Client: The target is a glutaredoxin domain-containing protein from Alphaproteobacteria, possibly just one domain of it. The site spans helices and neighbouring strands, and the binder is a nanobody.

Target sequence: MGVEIYTKDSCMFCKKAKEMFQENGIPYQEHDVSTVAKFKAMQDRITGAKTVPQIIIDGHLIGGFEVLDAHKEAIFAKLKKTRASG

Starting nanobody: QVQLVESGGGLVQSGDSLRLSCTASGRISSFDFLGWYRQAPGKRRELVADINSDGMLYYADSVKGRFTISRDNTKDTVYLQMNSLKPEDTAVYYCNAVSLEPYRTYWGKGTQVTVSS

Co-folded model of the target and the binder:
Amino acid sequence: MGVEIYTKDSCMFCKKAKEMFQENGIPYQEHDVSTVAKFKAMQDRITGAKTVPQIIIDGHLIGGFEVLDAHKEAIFAKLKKTRASG
Amino acid sequence: QVQLVESGGGLVQSGDSLRLSCTASGRISSFDFLGWYRQAPGKRRELVADINSDGMLYYADSVKGRFTISRDNTKDTVYLQMNSLKPEDTAVYYCNAVSLEPYRTYWGKGTQVTVSS
């Protein structure tokens, strides 16, 4: 399992989220949803998603940037711990 | 599956106090973070207050000194005591719970708080 981030090209919070994962050395898969069709496909997989970014960790939805930012220290500490042992 | 139900919102005057409650259908001691967010019309939802599993507290600068988050694990309930309310505090307030193992996020449906001048 890994980290997945749904993003759009001109999305400031998407850039900030990616920078957080990069600065912490955590690899992630990016899903660009800048087209209407791709955004709709994201909504089919993530019920209720209305904005980007949407962040999935180990197959589970964490949510958007506000949740990531609010809990970033705990989230990245756990990610680094699980990555280090594996 | 956990459900979160907020109560205690209402219409009050500037300077009044309100206490919000959020009751969970499961054990709140199992979450890594319990918190309150709020969303005013036309604004983004913002974190207001948060308590982690270690008991560490966070407050947004705009509410620091006026709001207090607490929890009662025996009642599976999280509280937000809101004192010295201002019109700027008018918003829908949402209860939020986050676990990190597995990663899960839960939201309540929200309770309206309206502060008139």

How do they meet?

Consultant: The structures and binding effects here are a prediction model's presumably sensible estimates, and none is measured. Numbering is sequential along each chain, with no antibody scheme.

In the binder's third loop, CDR3, Tyr103 lies against target Ile57, His60, Ile62 and Lys78, while Glu101 forms a salt bridge with that lysine. Phe33 in CDR1 meets target His71 and Ala74. From the framework, Tyr37 and Arg45 engage target Glu66, Arg44 touches target Phe13, and Trp107 covers target Val67.

Client: The first step puts lysine in place of the binder's Thr105, in CDR3. What happens?

Consultant: The swap is predicted to impair binding. Threonine hydrogen-bonds to the backbone of target Ile62, and a long, charged lysine may be a poor substitute. The variant cannot be placed reliably, so its contacts are unknown.

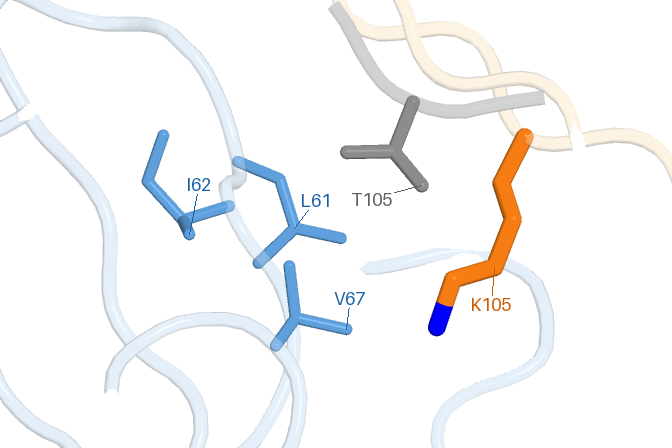
Lysine in place of Thr105 near target Leu61, Ile62 and Val67, with the old side chain gray, the new one orange and target residues blue. The close-ups each come from a single predicted structure, whose polar contacts are dashed; only those that persist from model to model count as bonds in the text.

Client: What about tryptophan in place of Phe33, with histidine in place of Tyr103?

Consultant: That is a poorer predicted binder than the start. Both original rings rest on partly nonpolar surfaces, which bulkier tryptophan or more polar histidine might suit less well. Without a dependable pose, that is conjecture.

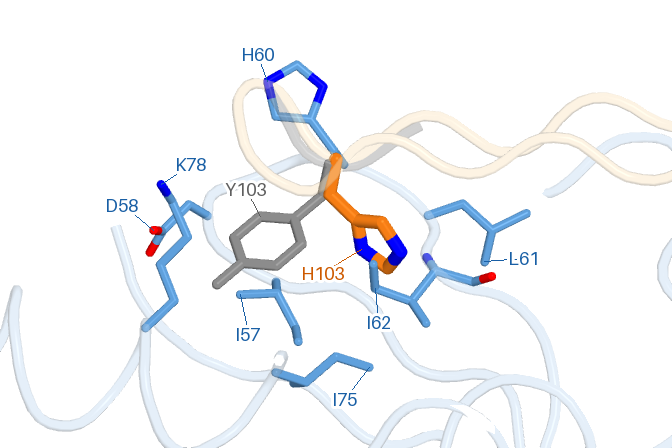
Histidine in place of Tyr103, overlaid on the earlier pose, near target Ile57, His60, Ile62 and Lys78.

Client: And leucine in place of Phe33, with isoleucine in place of Tyr103?

Consultant: The modelled interaction gets weaker. Both swaps trade a flat ring for a branched hydrocarbon, so hydrophobicity alone may be insufficient, though the docking is again uncertain. The start remains the current lead.

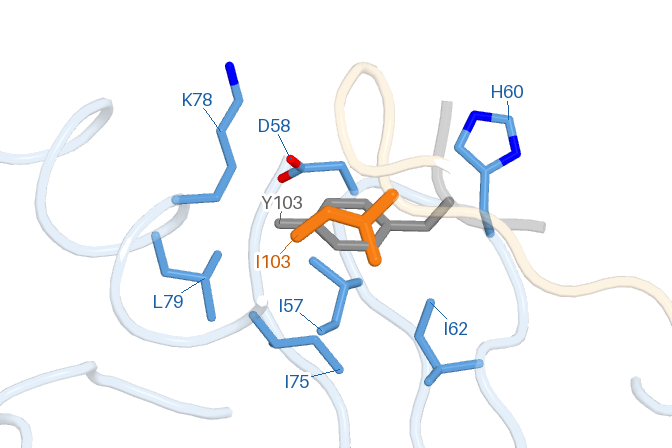
Isoleucine in place of Tyr103, near target Ile57, Ile62 and Lys78.

Client: Next is phenylalanine in place of Tyr103, with glycine in place of Thr105.

Consultant: This pair is predicted to boost binding greatly and becomes the current lead. Lacking the hydroxyl, the ring keeps target Ile57, Ile62 and Lys78 but exchanges His60 for Leu79, a more hydrophobic setting. Gly105 bonds backbone to backbone with target Leu61, replacing threonine's bond to Ile62. Binder Leu100 also gains target Ile75, and Trp107 gains target Glu66. The loop may sit closer, though neither swap can be credited alone.

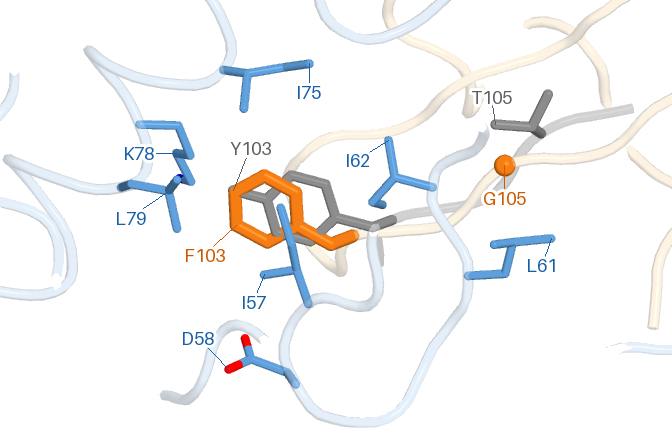
Phenylalanine in place of Tyr103 and glycine in place of Thr105, near target Leu61, Ile62 and Leu79.

Client: In CDR2, what of proline in place of Leu57 and arginine in place of Tyr58?

Consultant: The result is a better predicted binder, and both swaps carry forward. Neither old residue holds a lasting contact, nor does the proline. Arginine, a long hydrogen-bond donor, reaches the backbone of target Ala70, plausibly explaining the gain.

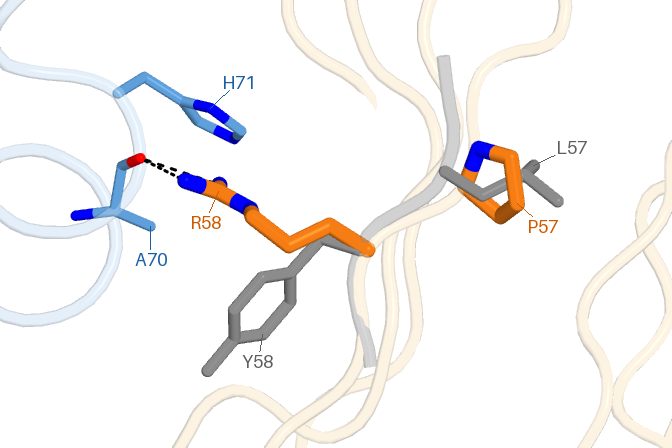
Proline in place of Leu57 and arginine in place of Tyr58, with target Ala70 and His71.

Client: Then glycine in place of Arg58, with phenylalanine in place of Val98 in CDR3?

Consultant: Together they are predicted to diminish binding. Valine only grazes target Val67 and His71, whereas phenylalanine presses on both, plus Ile62 and Ile75. Glycine, however, loses the bond to target Ala70. That loss may outweigh the packing, or the ring itself may fit poorly.

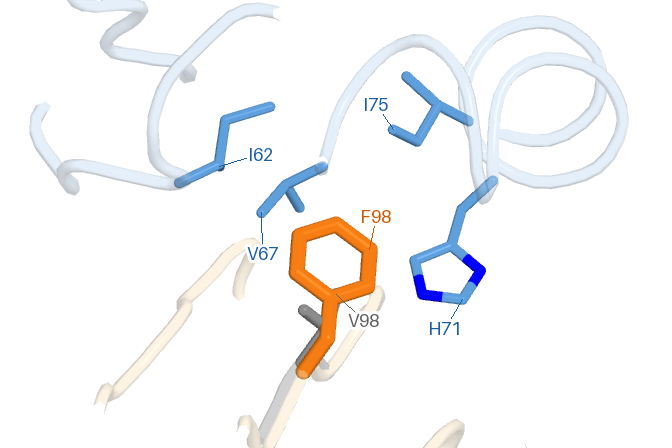
Phenylalanine in place of Val98, among target Ile62, Val67, His71 and Ile75.

Client: How about isoleucine in place of Leu100 and asparagine in place of Gly105?

Consultant: The modelled interaction gets much weaker. Ile100 gains a backbone hydrogen bond to target Lys78 but leaves Ile75, and Asn105 bonds to the backbone of target Ile62 instead of Leu61. Despite some new packing elsewhere, binder Glu101 loses its salt bridge and Phe103 loses target Leu79, suggesting a shifted loop.

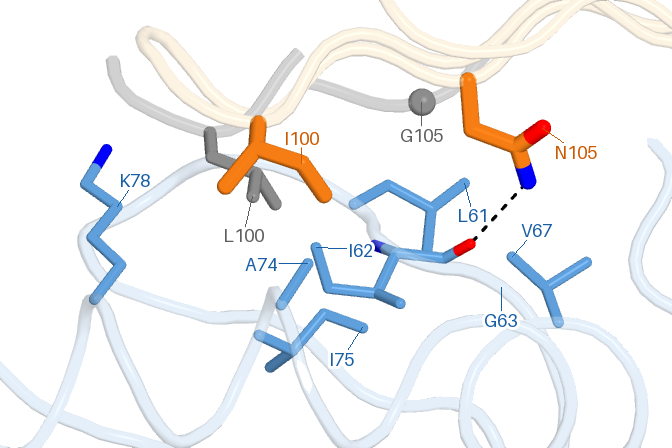
Isoleucine in place of Leu100 and asparagine in place of Gly105, near target Leu61, Ile62, Ile75 and Lys78.

Client: And isoleucine in place of Leu100 alone?

Consultant: It is a far poorer predicted binder. Either residue touches target Ala74, Ile75 and Lys78, though binder Arg104 loses its hydrogen bond to target His60. Branching nearer the backbone may strain the loop, but the contacts hardly explain so large a drop.

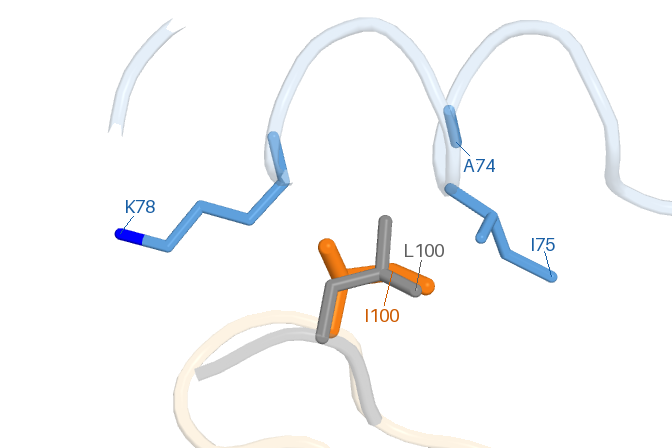
Isoleucine in place of Leu100, beside target Ala74, Ile75 and Lys78.

Client: What does isoleucine in place of Asn96 do, at the base of CDR3?

Consultant: It is predicted to impair binding severely. Asparagine just brushes target Val67, while isoleucine settles against it. That hydrophobic pairing looks reasonable, so the contacts leave this outcome unexplained.

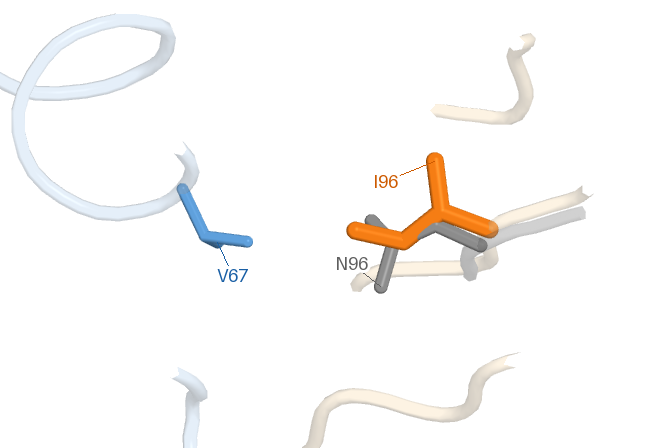
Isoleucine in place of Asn96, beside target Val67.

Client: The next step has tryptophan in place of Phe33 and threonine in place of Gly105.

Consultant: The modelled interaction weakens sharply. Tryptophan keeps target His71 but loses Ala74. Threonine touches target Ile62 and bonds to its backbone, giving up glycine's link to target Leu61. Either loss could matter.

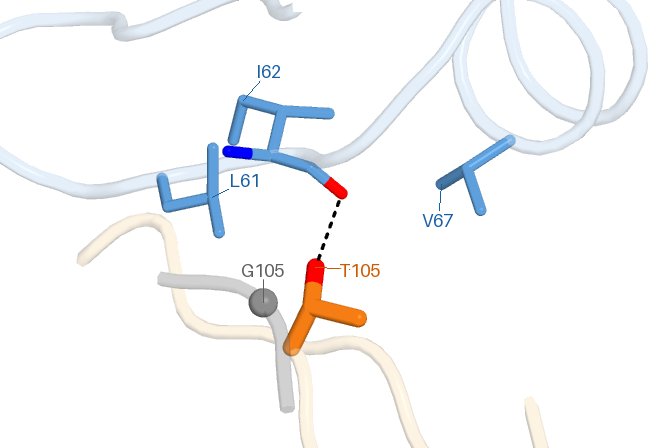
Threonine in place of Gly105, near target Leu61, Ile62 and Val67.

Client: What about isoleucine in place of Val98, with arginine in place of Gly105?

Consultant: They make a much poorer predicted binder. Ile98 leans on target His71, and Arg105 contacts target Leu61 and Ile62, bonding to the Leu61 backbone. But binder Arg45 loses its salt bridge with target Glu66, and Leu100 loses target Ile75. Making room for the added bulk may disturb the wider interface.

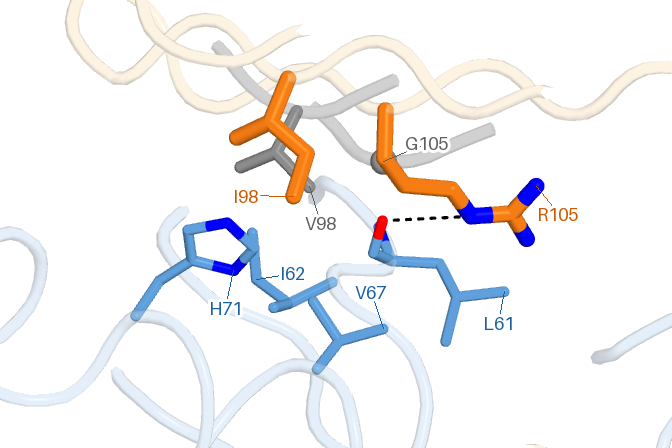
Isoleucine in place of Val98 and arginine in place of Gly105, near target Leu61, Ile62 and His71.

Client: And tyrosine in place of both Arg58 and Gly105?

Consultant: This is predicted to diminish binding greatly. Tyr105 lies against target Ile62 and Val67, and binder Asp50 gains a hydrogen bond to target His71. However, the bonds to the target backbone at Ala70 and Leu61 vanish, along with Leu100's contact with target Ile75. The gains apparently cannot compensate.

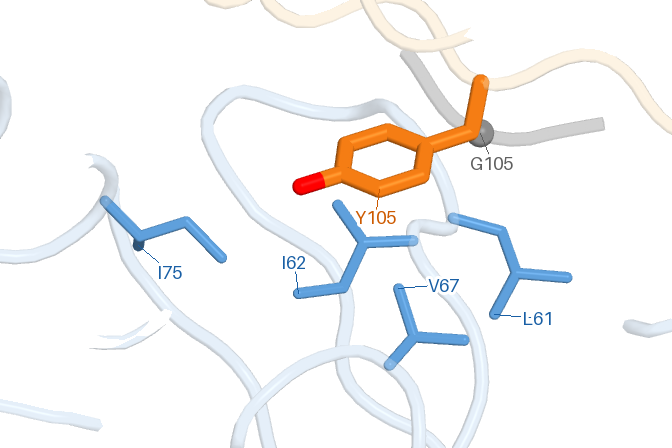
Tyrosine in place of Gly105, near target Leu61, Ile62 and Val67.

Client: What happens with glutamate in place of Asp54, in CDR2?

Consultant: Predicted binding is essentially unchanged, and the current lead stays. The swap preserves the charge, and neither residue consistently reaches the target.

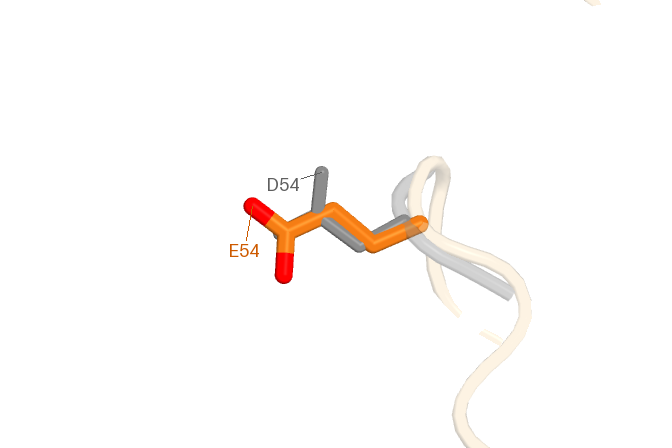
Glutamate in place of Asp54, with no target residue close enough to draw.

Client: Then arginine in place of Val98 and serine in place of Arg104?

Consultant: The modelled interaction becomes far weaker. Arg98 reaches the backbone of target Leu61 and Ile62, while binder Gly105 loses its bond there, perhaps through competition. Short serine gives up arginine's hydrogen bond to target His60 and most of its packing. Binder Phe103 picks up that histidine, but Leu100 loses target Ile75.

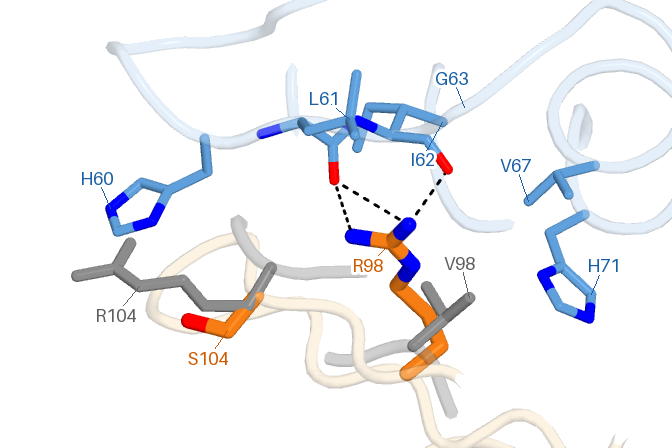
Arginine in place of Val98 and serine in place of Arg104, near target His60, Leu61, Ile62 and His71.

Client: How about leucine in place of Phe33 and arginine in place of Asn96?

Consultant: The pair is predicted to impair binding heavily. Leucine retains target His71 but not Ala74. Arg96 bonds to the backbone of target Ile62, yet binder Gly105 and Arg104 lose their bonds to target Leu61 and His60. New polar contacts from binder Arg44 and Arg58 seem not to repay this.

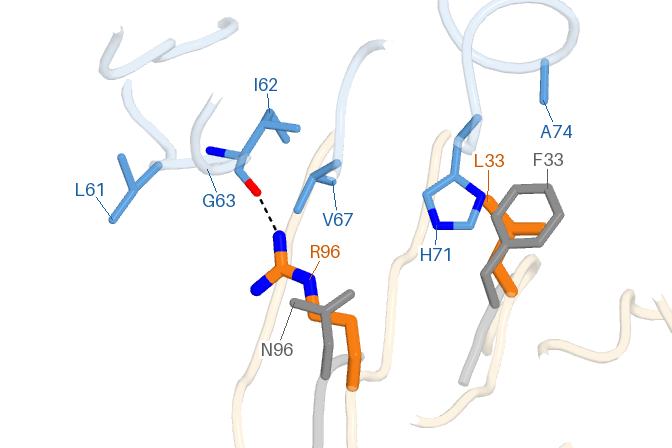
Leucine in place of Phe33 and arginine in place of Asn96, near target Ile62, His71 and Ala74.

Client: And tyrosine in place of Arg58, with isoleucine in place of Val98?

Consultant: A poorer predicted binder results. Ile98 rests on target Val67 and binder Asp50 bonds to target His71, but the link to target Ala70 disappears. This again suggests Arg58 is useful, although no step changes it alone.

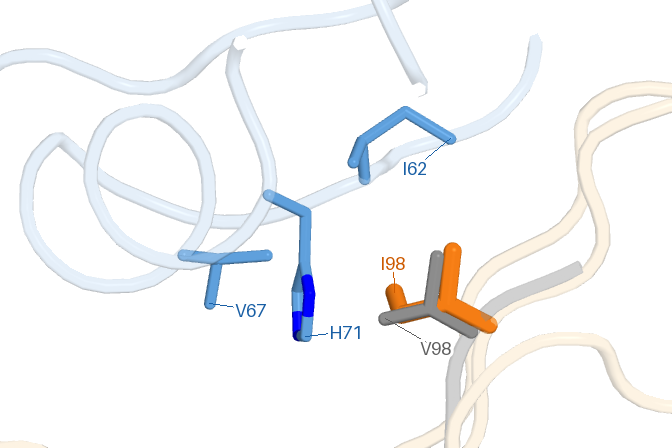
Isoleucine in place of Val98, near target Ile62, Val67 and His71.

Client: What does isoleucine in place of Pro102 do, in CDR3?

Consultant: It is predicted to improve binding and joins the current lead. Proline touches target His60 in the starting design but by now has no stable contact. Isoleucine reaches that histidine, and binder Val98 gains target Ile62, although Arg104 loses its hydrogen bond. Added nonpolar contact or a freer backbone could be responsible.

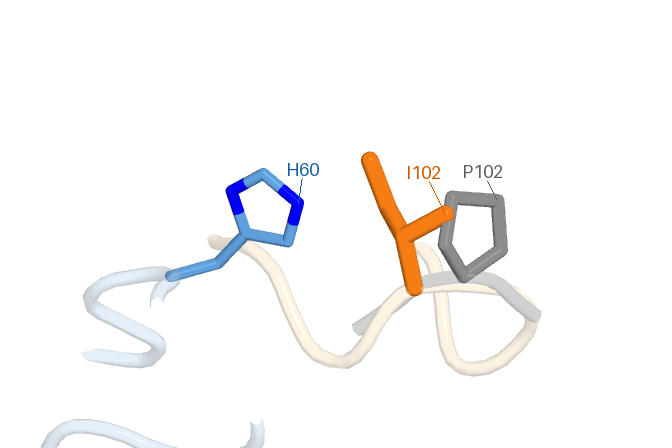
Isoleucine in place of Pro102, beside target His60.

Client: What about leucine in place of Asp50 in CDR2, with tryptophan in place of Leu100?

Consultant: The modelled interaction gets much weaker. Leu50 meets target His71 more fully than aspartate does. Tryptophan keeps target Ala74 and Ile75, adds Ile62 and Val67, and hydrogen-bonds to His71. Yet binder Phe33, Val98 and Ile102 lose target Ala74, Ile62 and His60 respectively, so the large ring may displace its neighbours.

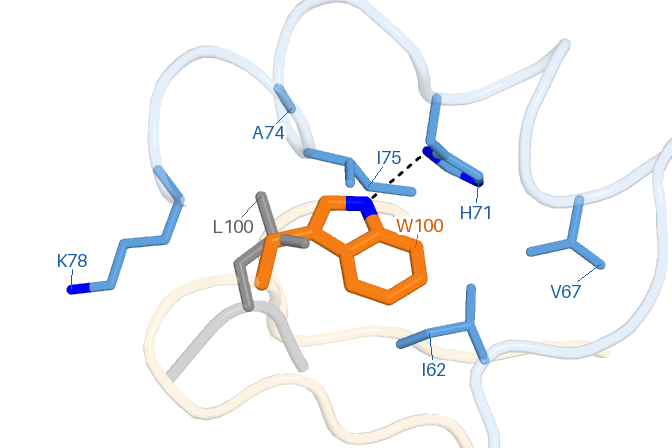
Tryptophan in place of Leu100, among target Ile62, Val67, His71, Ala74 and Ile75.

Client: Which design comes out best overall?

Consultant: The one carrying Pro57, Arg58, Ile102, Phe103 and Gly105. It is a far better predicted binder than the start, with a confidently modelled interface.

Its sequence: QVQLVESGGGLVQSGDSLRLSCTASGRISSFDFLGWYRQAPGKRRELVADINSDGMPRYADSVKGRFTISRDNTKDTVYLQMNSLKPEDTAVYYCNAVSLEIFRGYWGKGTQVTVSS

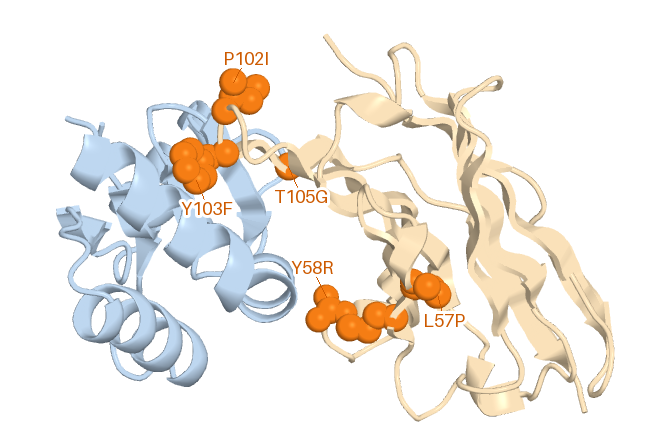
The whole final complex, with the target pale blue, the binder pale orange and side chains that differ from the start as orange spheres.

Client: So what does this target want from a binder?

Consultant: The predictions favor well-fitted hydrophobic side chains in CDR3: Phe103 against target Ile57, Ile62 and Leu79, Leu100 against target Ala74 and Ile75, and Ile102 against target His60. They favor glycine at binder position 105, pairing with the backbone of target Leu61, and arginine at 58, reaching the backbone of target Ala70, though both preferences rest on combined swaps.

Around that core, the favored design keeps Phe33 on target His71 and Ala74, Trp107 on target Val67, and Arg104 on target His60. Salt bridges run from Arg45 to target Glu66 and from Glu101 to target Lys78.

The predictions disfavor isoleucine at binder positions 96 and 100, and every tried combination that replaces Phe33, enlarges Val98 or gives Gly105 a side chain. Extra contacts often come at the expense of existing ones, so judge each swap across the whole interface.